User: The target is a bacterial polysaccharide biosynthesis protein CapD-like domain-containing protein.

Target sequence: MLNNRNILITGGTGSFGKKFTEFILKKYSPERIIIFSRDEYKQSEMAKVFSPSEYPVRYFLGDIRDKDRLYRAFEGIDYVVHAAALKQVPALEYNL

Starting minibinder sequence: MPRRRPIVIAFNSPEDPDYDVDNLFEVAEAYGRPRIVDEGDEEAYREFLRIIEESETEEEFLRRLERLQRRYGRRYYRRYRRRR

Predicted starting complex, target first:
Amino acid sequence: MLNNRNILITGGTGSFGKKFTEFILKKYSPERIIIFSRDEYKQSEMAKVFSPSEYPVRYFLGDIRDKDRLYRAFEGIDYVVHAAALKQVPALEYNL
Amino acid sequence: MPRRRPIVIAFNSPEDPDYDVDNLFEVAEAYGRPRIVDEGDEEAYREFLRIIEESETEEEFLRRLERLQRRYGRRYYRRYRRRR
Repeated sequence: MLNNRNILITGGTGSFGKKFTEFILKKYSPERIIIFSRDEYKQSEMAKVFSPSEYPVRYFLGDIRDKDRLYRAFEGIDYVVHAAALKQVPALEYNL
Repeated sequence: MPRRRPIVIAFNSPEDPDYDVDNLFEVAEAYGRPRIVDEGDEEAYREFLRIIEESETEEEFLRRLERLQRRYGRRYYRRYRRRR
């Protein structure tokens, strides 16, 4: 169901966002995953693992308190996963 | 082709006030009435991952998301609508 879909992940450079991105890429062929987050350094580190040249992952620097950035990030999006509010997830739950 | 309203799945926690989901809902509403699944805990998140893993069609996925919302939902979007 996520094949050829555009997915926006808010707070996507945290431990949840990285695992969720990995999970989607292993199971589906999304058209694009957009990582929306405010920490440029964390985005640059994640891009070393999920490079835009090798994966359909793109990095969009922004903060959900900035409505104009959100409007731009939402363009063409099919699914929005707001992950930034999630607490640390136990590793056992993601080793399925 | 017809514009699709985005499906918004939010795992918002009341204990994290630094995340203002109201802006997320406002932006989503610009595309029409969104389908919102607002979950607030780790058990709901685990079930969400299971739904993603197991669902074979978009219809099945959306139906299971609806049940997830009814079981775990914190109704953040409904509260947001009342404040507006």

Expert: All binding outcomes here are predictions, drawn from target–binder complexes that are themselves computed rather than measured.

User: What happens with valine in place of the binder's Ile52?

Expert: Ile52, in helix 2, contacts the target's Met1, Phe20, Phe23 and Tyr28. Predicted affinity is essentially unchanged, so the parent sequence stays. Valine keeps only a backbone hydrogen bond to Tyr28, suggesting that the lost packing contributes little.

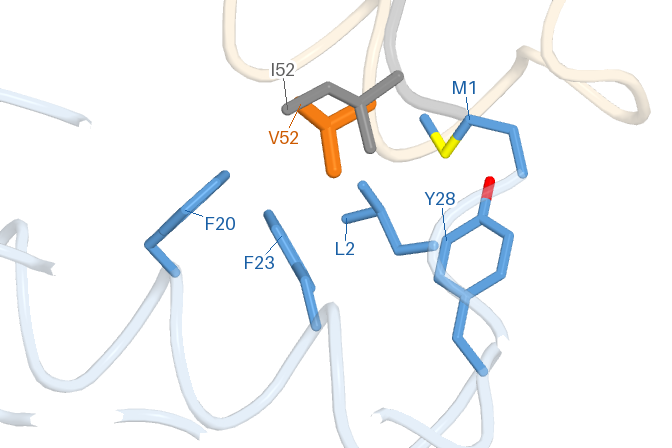
Valine in place of Ile52 near target Phe20, Phe23 and Tyr28, with the old side chain gray, the new orange and target residues blue. The close-ups each come from a single predicted structure, whose polar contacts are dashed; some don't hold up in repeat predictions, and the text doesn't count them.

User: What about isoleucine in place of both Ala10 and Leu24, aspartate in place of Ser13 and arginine in place of Ala30?

Expert: On the target, Ala10 touches His82, Leu24 touches Phe74 and His82, Ser13 grazes Ala85, and Ala30 meets Tyr71. The calculation favors this design, which becomes the parent sequence. Both isoleucines contact His82, Asp13 rests against Ala85, and Arg30 retains Tyr71. Isoleucine may suit the binder's first strand better than alanine, but no mutation can be credited individually.

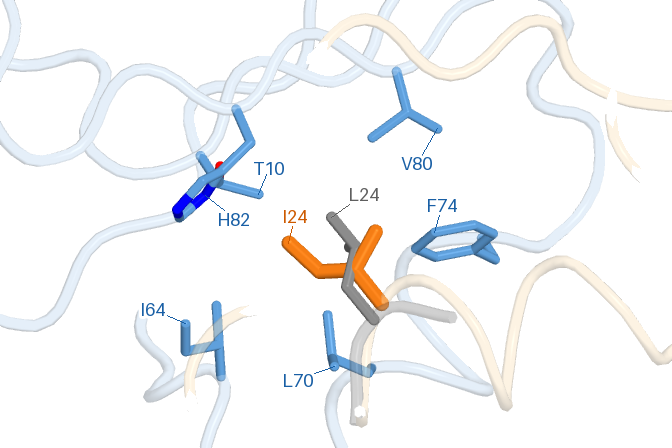
Isoleucine in place of Leu24, with target Phe74 and His82.

User: And leucine in place of Glu15, with serine in place of Ile24?

Expert: The loop residue Glu15 has no lasting target contact, while Ile24, in helix 1, lies against the target's His82. The pair is predicted to impair binding and is dropped. No reliable pose emerges; small, polar serine may leave a hydrophobic site underfilled.

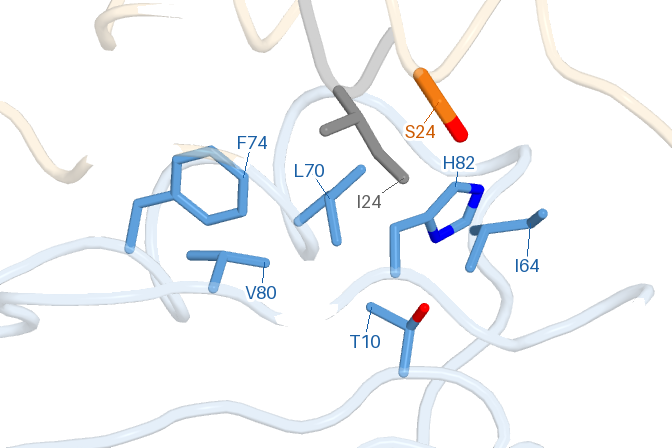
Serine in place of Ile24, with target Val80 and His82.

User: Suppose we put tyrosine in place of Ile7, leucine in place of Val8, tryptophan in place of Tyr45 and alanine in place of Glu58.

Expert: Ile7 pairs its backbone with the target's Asp78 and Val80 and touches Tyr79. Val8 grazes target Val80, Tyr45 contacts Phe16 and Leu86, and Glu58 bonds with Arg5 and Tyr79. Predicted affinity falls, so the parent sequence stands. The binder's placement becomes uncertain, perhaps through crowding or the loss of Glu58's salt bridge.

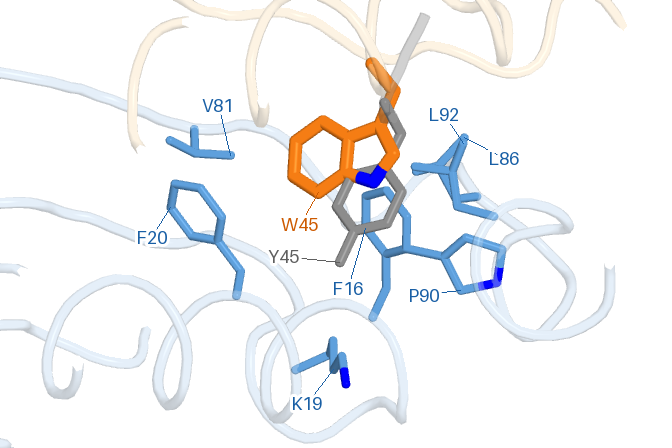
Tryptophan in place of Tyr45, with target Phe16 and Leu86.

User: How about valine in place of Ile9, phenylalanine in place of Tyr19, alanine in place of Val27 and leucine in place of Phe48?

Expert: Ile9 pairs with the target's strand at Val80 and His82, and Tyr19 hydrogen-bonds to its Arg65. Val27 nestles among target Leu70, Tyr71 and Phe74, and Phe48 meets Phe20. This design is strongly disfavored by the calculation and set aside. It yields no dependable complex. Every mutation trims a contacting side chain, so small losses may add up.

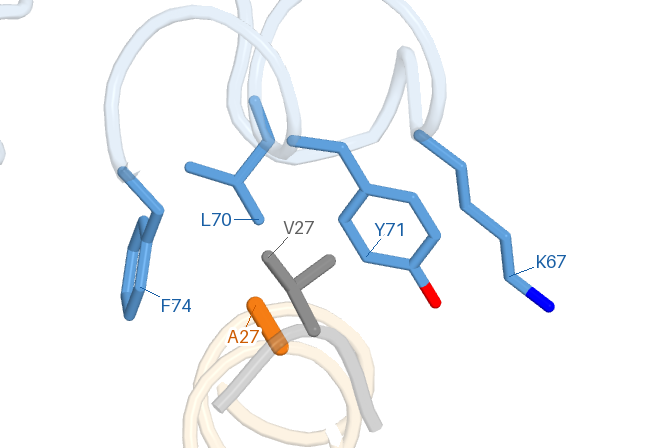
Alanine in place of Val27, with target Leu70, Tyr71 and Phe74.

User: What does tyrosine in place of Phe11 do?

Expert: Phe11, on strand 1, shares a backbone hydrogen bond with the target's His82 and contacts its Leu86. The mutation is predicted to impair binding and is not kept. The pose shifts and both interactions disappear, leaving a faint touch on His82. The added hydroxyl probably fits poorly in these nonpolar surroundings.

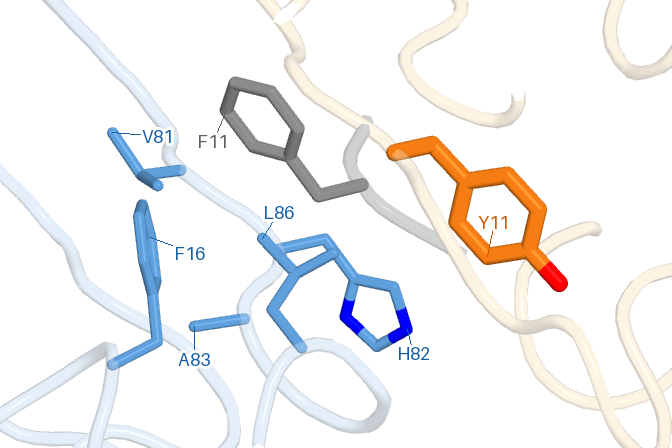
Tyrosine in place of Phe11, with target His82 and Leu86.

User: And glutamate in place of Val8?

Expert: Val8 only brushes the target's Val80. Predicted affinity falls sharply, and the parent sequence is retained. No trustworthy pose remains. That light contact hardly explains the loss, but a charge within the pairing strand may be costly to bury, and glutamate favors strands less than valine does.

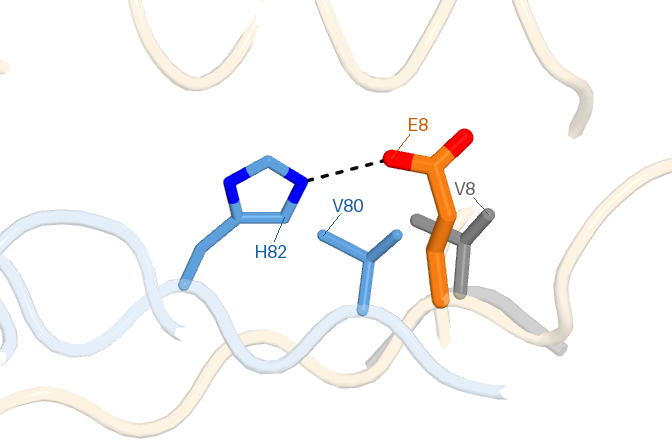
Glutamate in place of Val8, with target Val80 and His82.

User: What about isoleucine in place of Glu15 and arginine in place of Thr57?

Expert: Both sit in loops, Glu15 without a steady partner and Thr57 just reaching the target's Met1. The calculation disfavors the pair, so neither is kept. Ile15 skims target Lys87, Arg57 still skims Met1, and the binder's Tyr45 loses target Leu86. These small changes offer no clear cause.

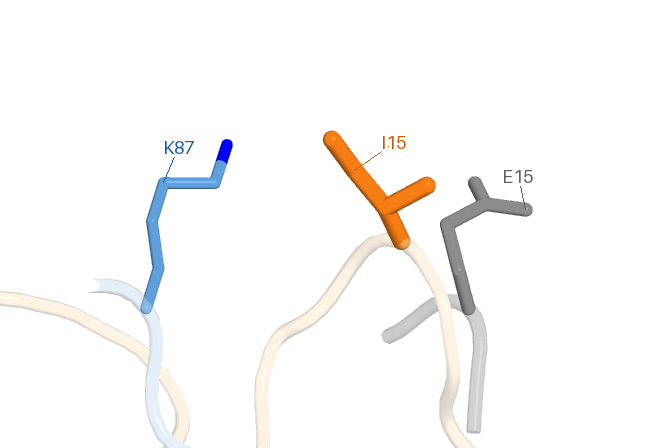
Isoleucine in place of Glu15 near target Lys87, with the old binder laid onto the new pose.

User: Consider glutamate in place of Arg4, proline in place of Asp20, leucine in place of Val21 and aspartate in place of Glu42.

Expert: Arg4 lies near the target's like-charged Arg5, Asp20 forms a salt bridge with its Arg65, and Val21 grazes its His82. Glu42 has no steady partner. Predicted affinity holds about level, leaving the parent sequence in place. Pro20 contacts target Ile64 and Arg65, and Leu21 settles against His82, while Glu4 and Asp42 stay free. New packing and relief of repulsion may offset the lost bridge.

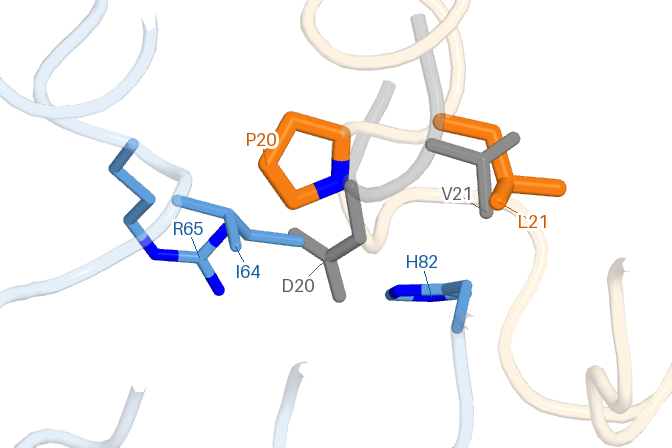
Proline in place of Asp20 and leucine in place of Val21, with target Ile64, Arg65 and His82.

User: How does asparagine in place of Ile7 fare?

Expert: Ile7 makes backbone hydrogen bonds to the target's Asp78 and Val80 and leans on its Tyr79. Predicted affinity falls, and isoleucine stays. Asparagine preserves all these contacts, so the likely cost lies in its polarity and weaker preference for a strand.

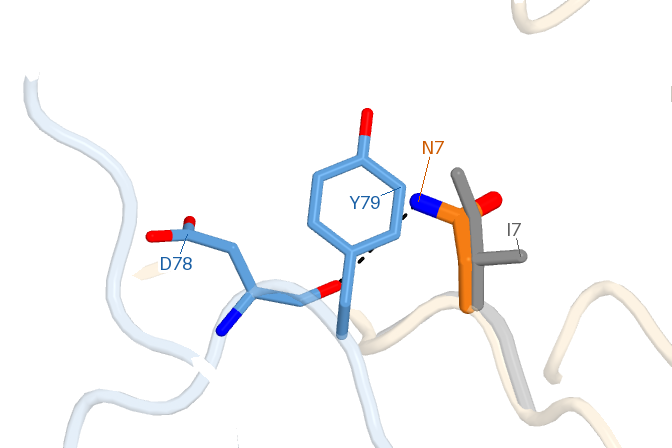
Asparagine in place of Ile7, with target Asp78 and Tyr79.

User: And aspartate in place of both Asn12 and Tyr45, asparagine in place of Glu53 and tyrosine in place of Phe61?

Expert: On the target, Asn12 brushes His82, Tyr45 contacts Phe16 and Leu86, Glu53 meets Phe23 and Lys27, and Phe61 touches Tyr79. The combination is predicted to impair binding and is discarded. The model cannot place this binder with certainty. Aspartate facing Tyr45's hydrophobic partners is one plausible cause.

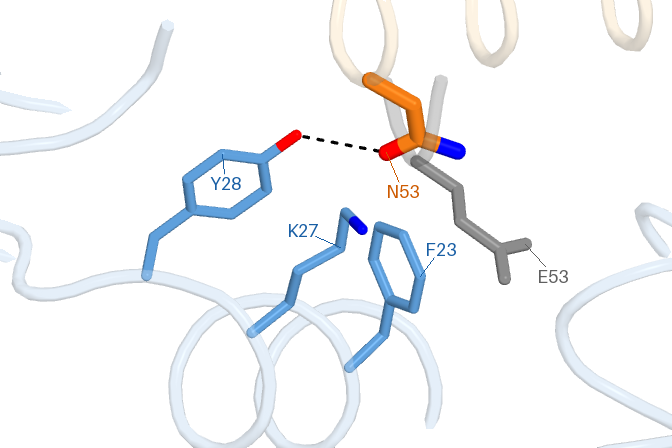
Asparagine in place of Glu53, with target Phe23, Lys27 and Tyr28.

User: What about leucine in place of Ile9 and valine in place of Asp38?

Expert: Ile9 pairs with the target's Val80 and His82 and touches its Val81; Asp38, on strand 2, has no steady target contact. Predicted affinity rises greatly, making this the parent sequence. Leu9 keeps the backbone bonds but loses Val81, and Val38 stays clear of the target. The contacts do not explain the gain. Valine might stabilize the binder's own sheet, though neither mutation is tested alone.

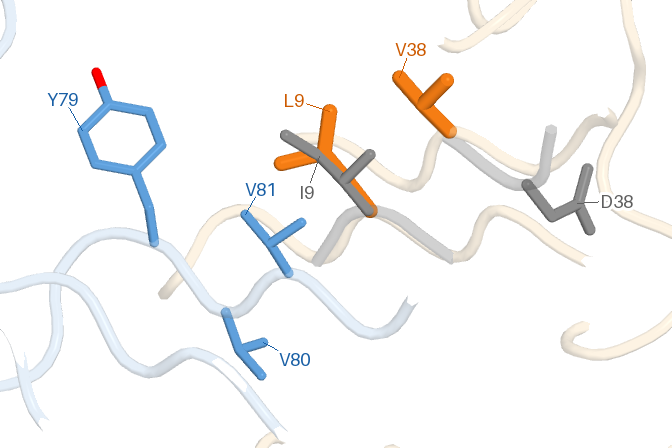
Leucine in place of Ile9 and valine in place of Asp38, with target Tyr79, Val80 and Val81.

User: Does valine in place of Asn12 matter?

Expert: Asn12 lightly touches the target's Ala85 and Leu86. The calculation is largely indifferent, so asparagine remains. Valine touches the same pair just as lightly, suggesting that this side chain matters little in this pose.

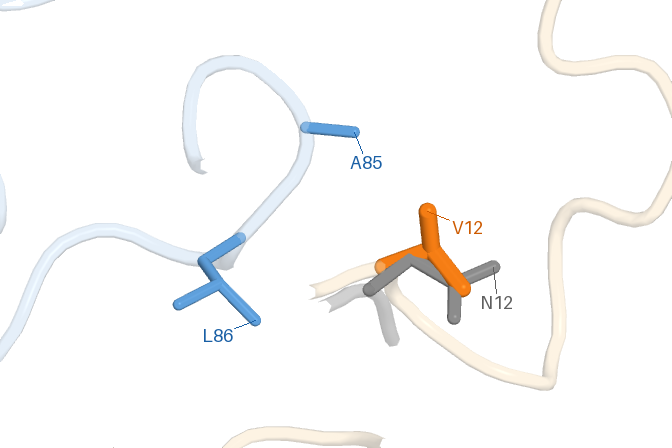
Valine in place of Asn12, with target Ala85 and Leu86.

User: And asparagine in place of Glu26, with glycine in place of Glu42?

Expert: Glu26 forms a salt bridge with the target's Lys67, and Glu42 skirts its Leu86, Gln88 and Pro90. Predicted affinity hardly moves, and the parent sequence stands. Asn26 only grazes Lys67, and Gly42 brushes target Leu86 and Leu92. The bridge seems dispensable, perhaps because water competes for its charges.

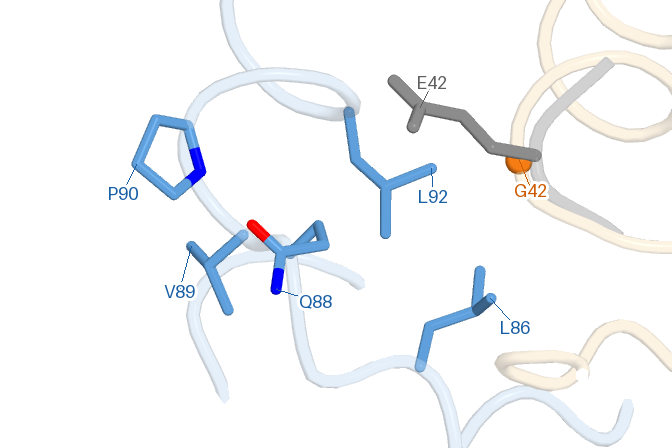
Glycine in place of Glu42, with target Leu86, Gln88 and Pro90.

User: What about phenylalanine in place of Ile10 and methionine in place of Leu49?

Expert: Ile10 contacts the target's His82, and Leu49 its Phe20, Phe23 and Leu92. This design is disfavored by the calculation and left behind. Phe10 keeps His82, while Met49 keeps both aromatic rings but loses Leu92. Either the bulkier ring or the more flexible methionine may fit less snugly.

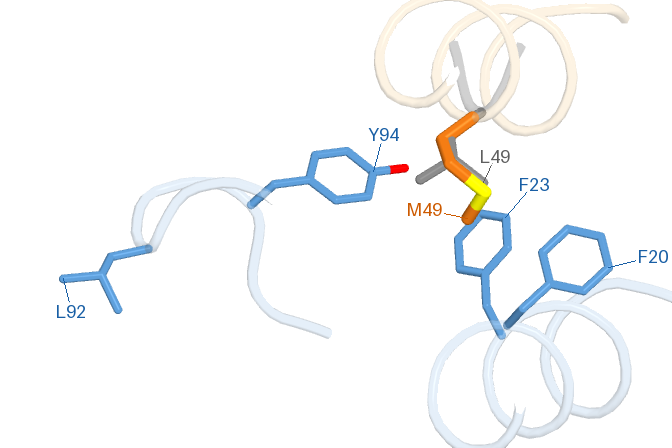
Methionine in place of Leu49, with target Phe20, Phe23 and Leu92.

User: Suppose we put asparagine in place of Arg4, lysine in place of Ile24, threonine in place of Val27 and valine in place of Leu49.

Expert: On the target, Arg4 grazes Asp78 and Ile24 contacts Val80 and His82. Val27 meets Leu70, Tyr71 and Phe74, while Leu49 meets Phe20, Phe23 and Leu92. Predicted affinity falls steeply, so none is kept. Asn4 has no steady partner, Lys24 retains only His82, and Val49 only Phe23; Thr27 keeps its neighbors. Polar groups in helix 1's hydrophobic face and thinner packing from helix 2 could both contribute.

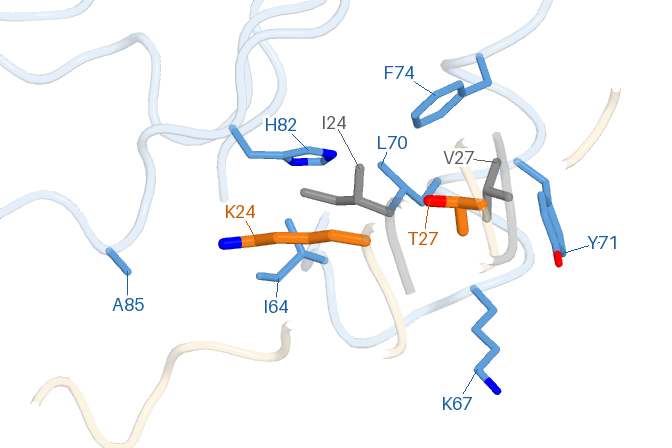
Threonine in place of Val27 and lysine in place of Ile24, with target Leu70, Tyr71, Phe74 and His82.

User: And leucine in place of Ile24, with isoleucine in place of Val27?

Expert: Ile24 lies against the target's Val80 and His82, and Val27 against its Leu70, Tyr71 and Phe74. Binding is predicted to stay much the same, as the parent sequence does. Leu24 contacts target Ile64, Leu70 and His82, and Ile27 keeps valine's partners. This patch apparently accepts similar branched hydrophobic side chains.

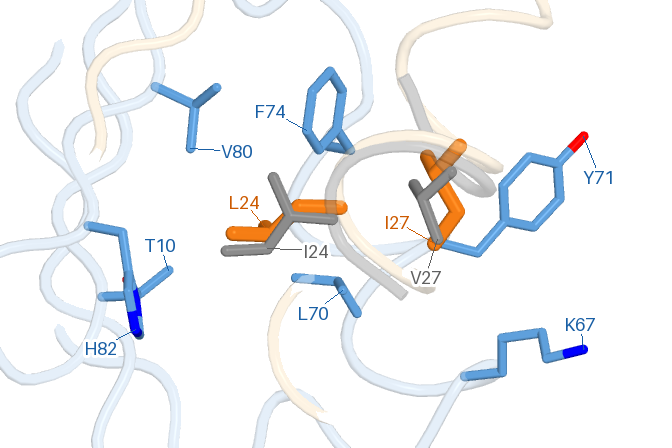
Leucine in place of Ile24 and isoleucine in place of Val27, with target Leu70, Tyr71, Phe74 and His82.

User: What does glutamate in place of Asp16 do?

Expert: Asp16, in the loop after strand 1, only skims the target's Ala85 and Lys87. The mutation is predicted to improve binding and joins the parent sequence. In a shifted pose, Glu16 forms a salt bridge with target Lys42, hydrogen-bonds to the backbones of Gly14 and Ala85, and touches Ala84. The extra methylene probably brings these partners within reach.

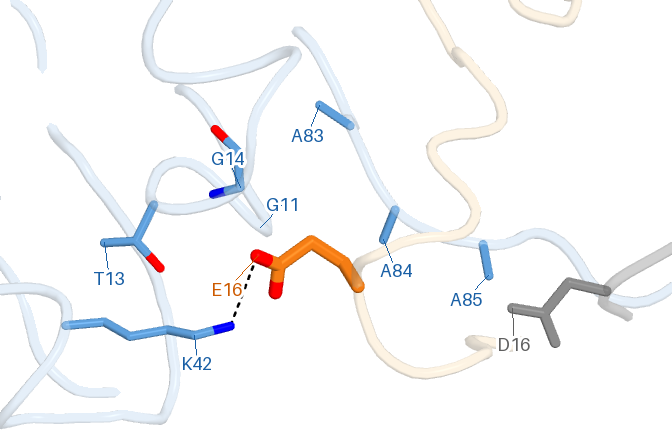
Glutamate in place of Asp16 near target Gly14, Lys42 and Ala85, with the old binder laid onto the new pose.

User: And alanine in place of Gly40?

Expert: Gly40, on strand 2, just brushes the target's Leu86. The calculation disfavors alanine, so glycine stays. Ala40 has no steady target contact, and the binder's Val8 and Ile24 both lose target Val80. The effect looks indirect, perhaps because the backbone needs glycine's flexibility.

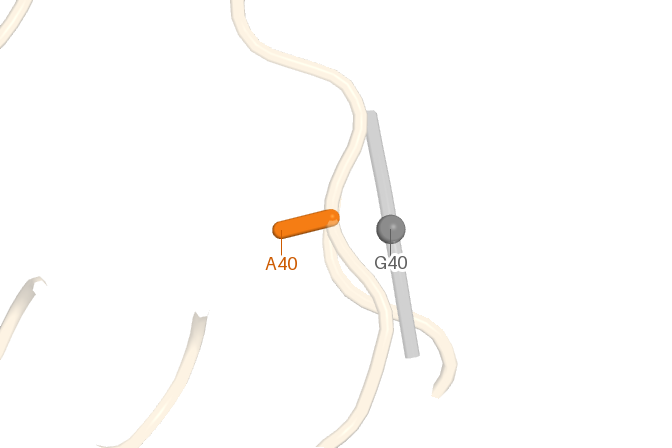
Alanine in place of Gly40, with no target residue close enough to draw.

User: Which design is best overall?

Expert: The one that introduces Glu16, also carrying Leu9, Ile10, Asp13, Ile24, Arg30 and Val38. Its predicted affinity is far above that of the starting design.

Final sequence: MPRRRPIVLIFNDPEEPDYDVDNIFEVAERYGRPRIVVEGDEEAYREFLRIIEESETEEEFLRRLERLQRRYGRRYYRRYRRRR

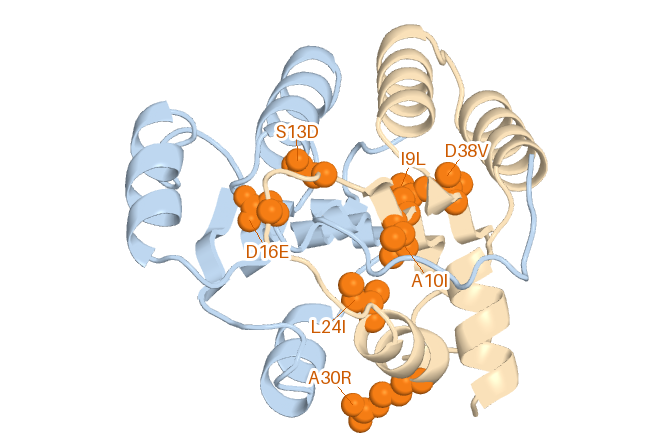
The whole final complex, with the target pale blue, the binder pale orange and side chains differing from the start as orange spheres.

User: What does this target want from a binder?

Expert: The predictions favor a hydrophobic strand, binder positions 7 to 11, paired with the target's strand from Asp78 to Ala84. Isoleucine at 7, valine at 8 and phenylalanine at 11 each fare better than the more polar replacement tested alone. In the following loop, glutamate is preferred at 16, where it reaches target Lys42 and Gly14.

Designs with several mutations suggest keeping branched hydrophobic residues at binder positions 24 and 27, facing target Leu70, Tyr71 and Phe74. They also support retaining Tyr45, Phe48 and Leu49 against target Phe16, Phe20 and Phe23. Away from the interface, the calculation favors Gly40 and, together with Leu9, Val38.

Binder positions 12, 26, 42 and 52 appear more tolerant. The predictions mainly argue against adding charged or polar groups to the pairing strand or hydrophobic helix faces, and against trimming several contacting side chains at once.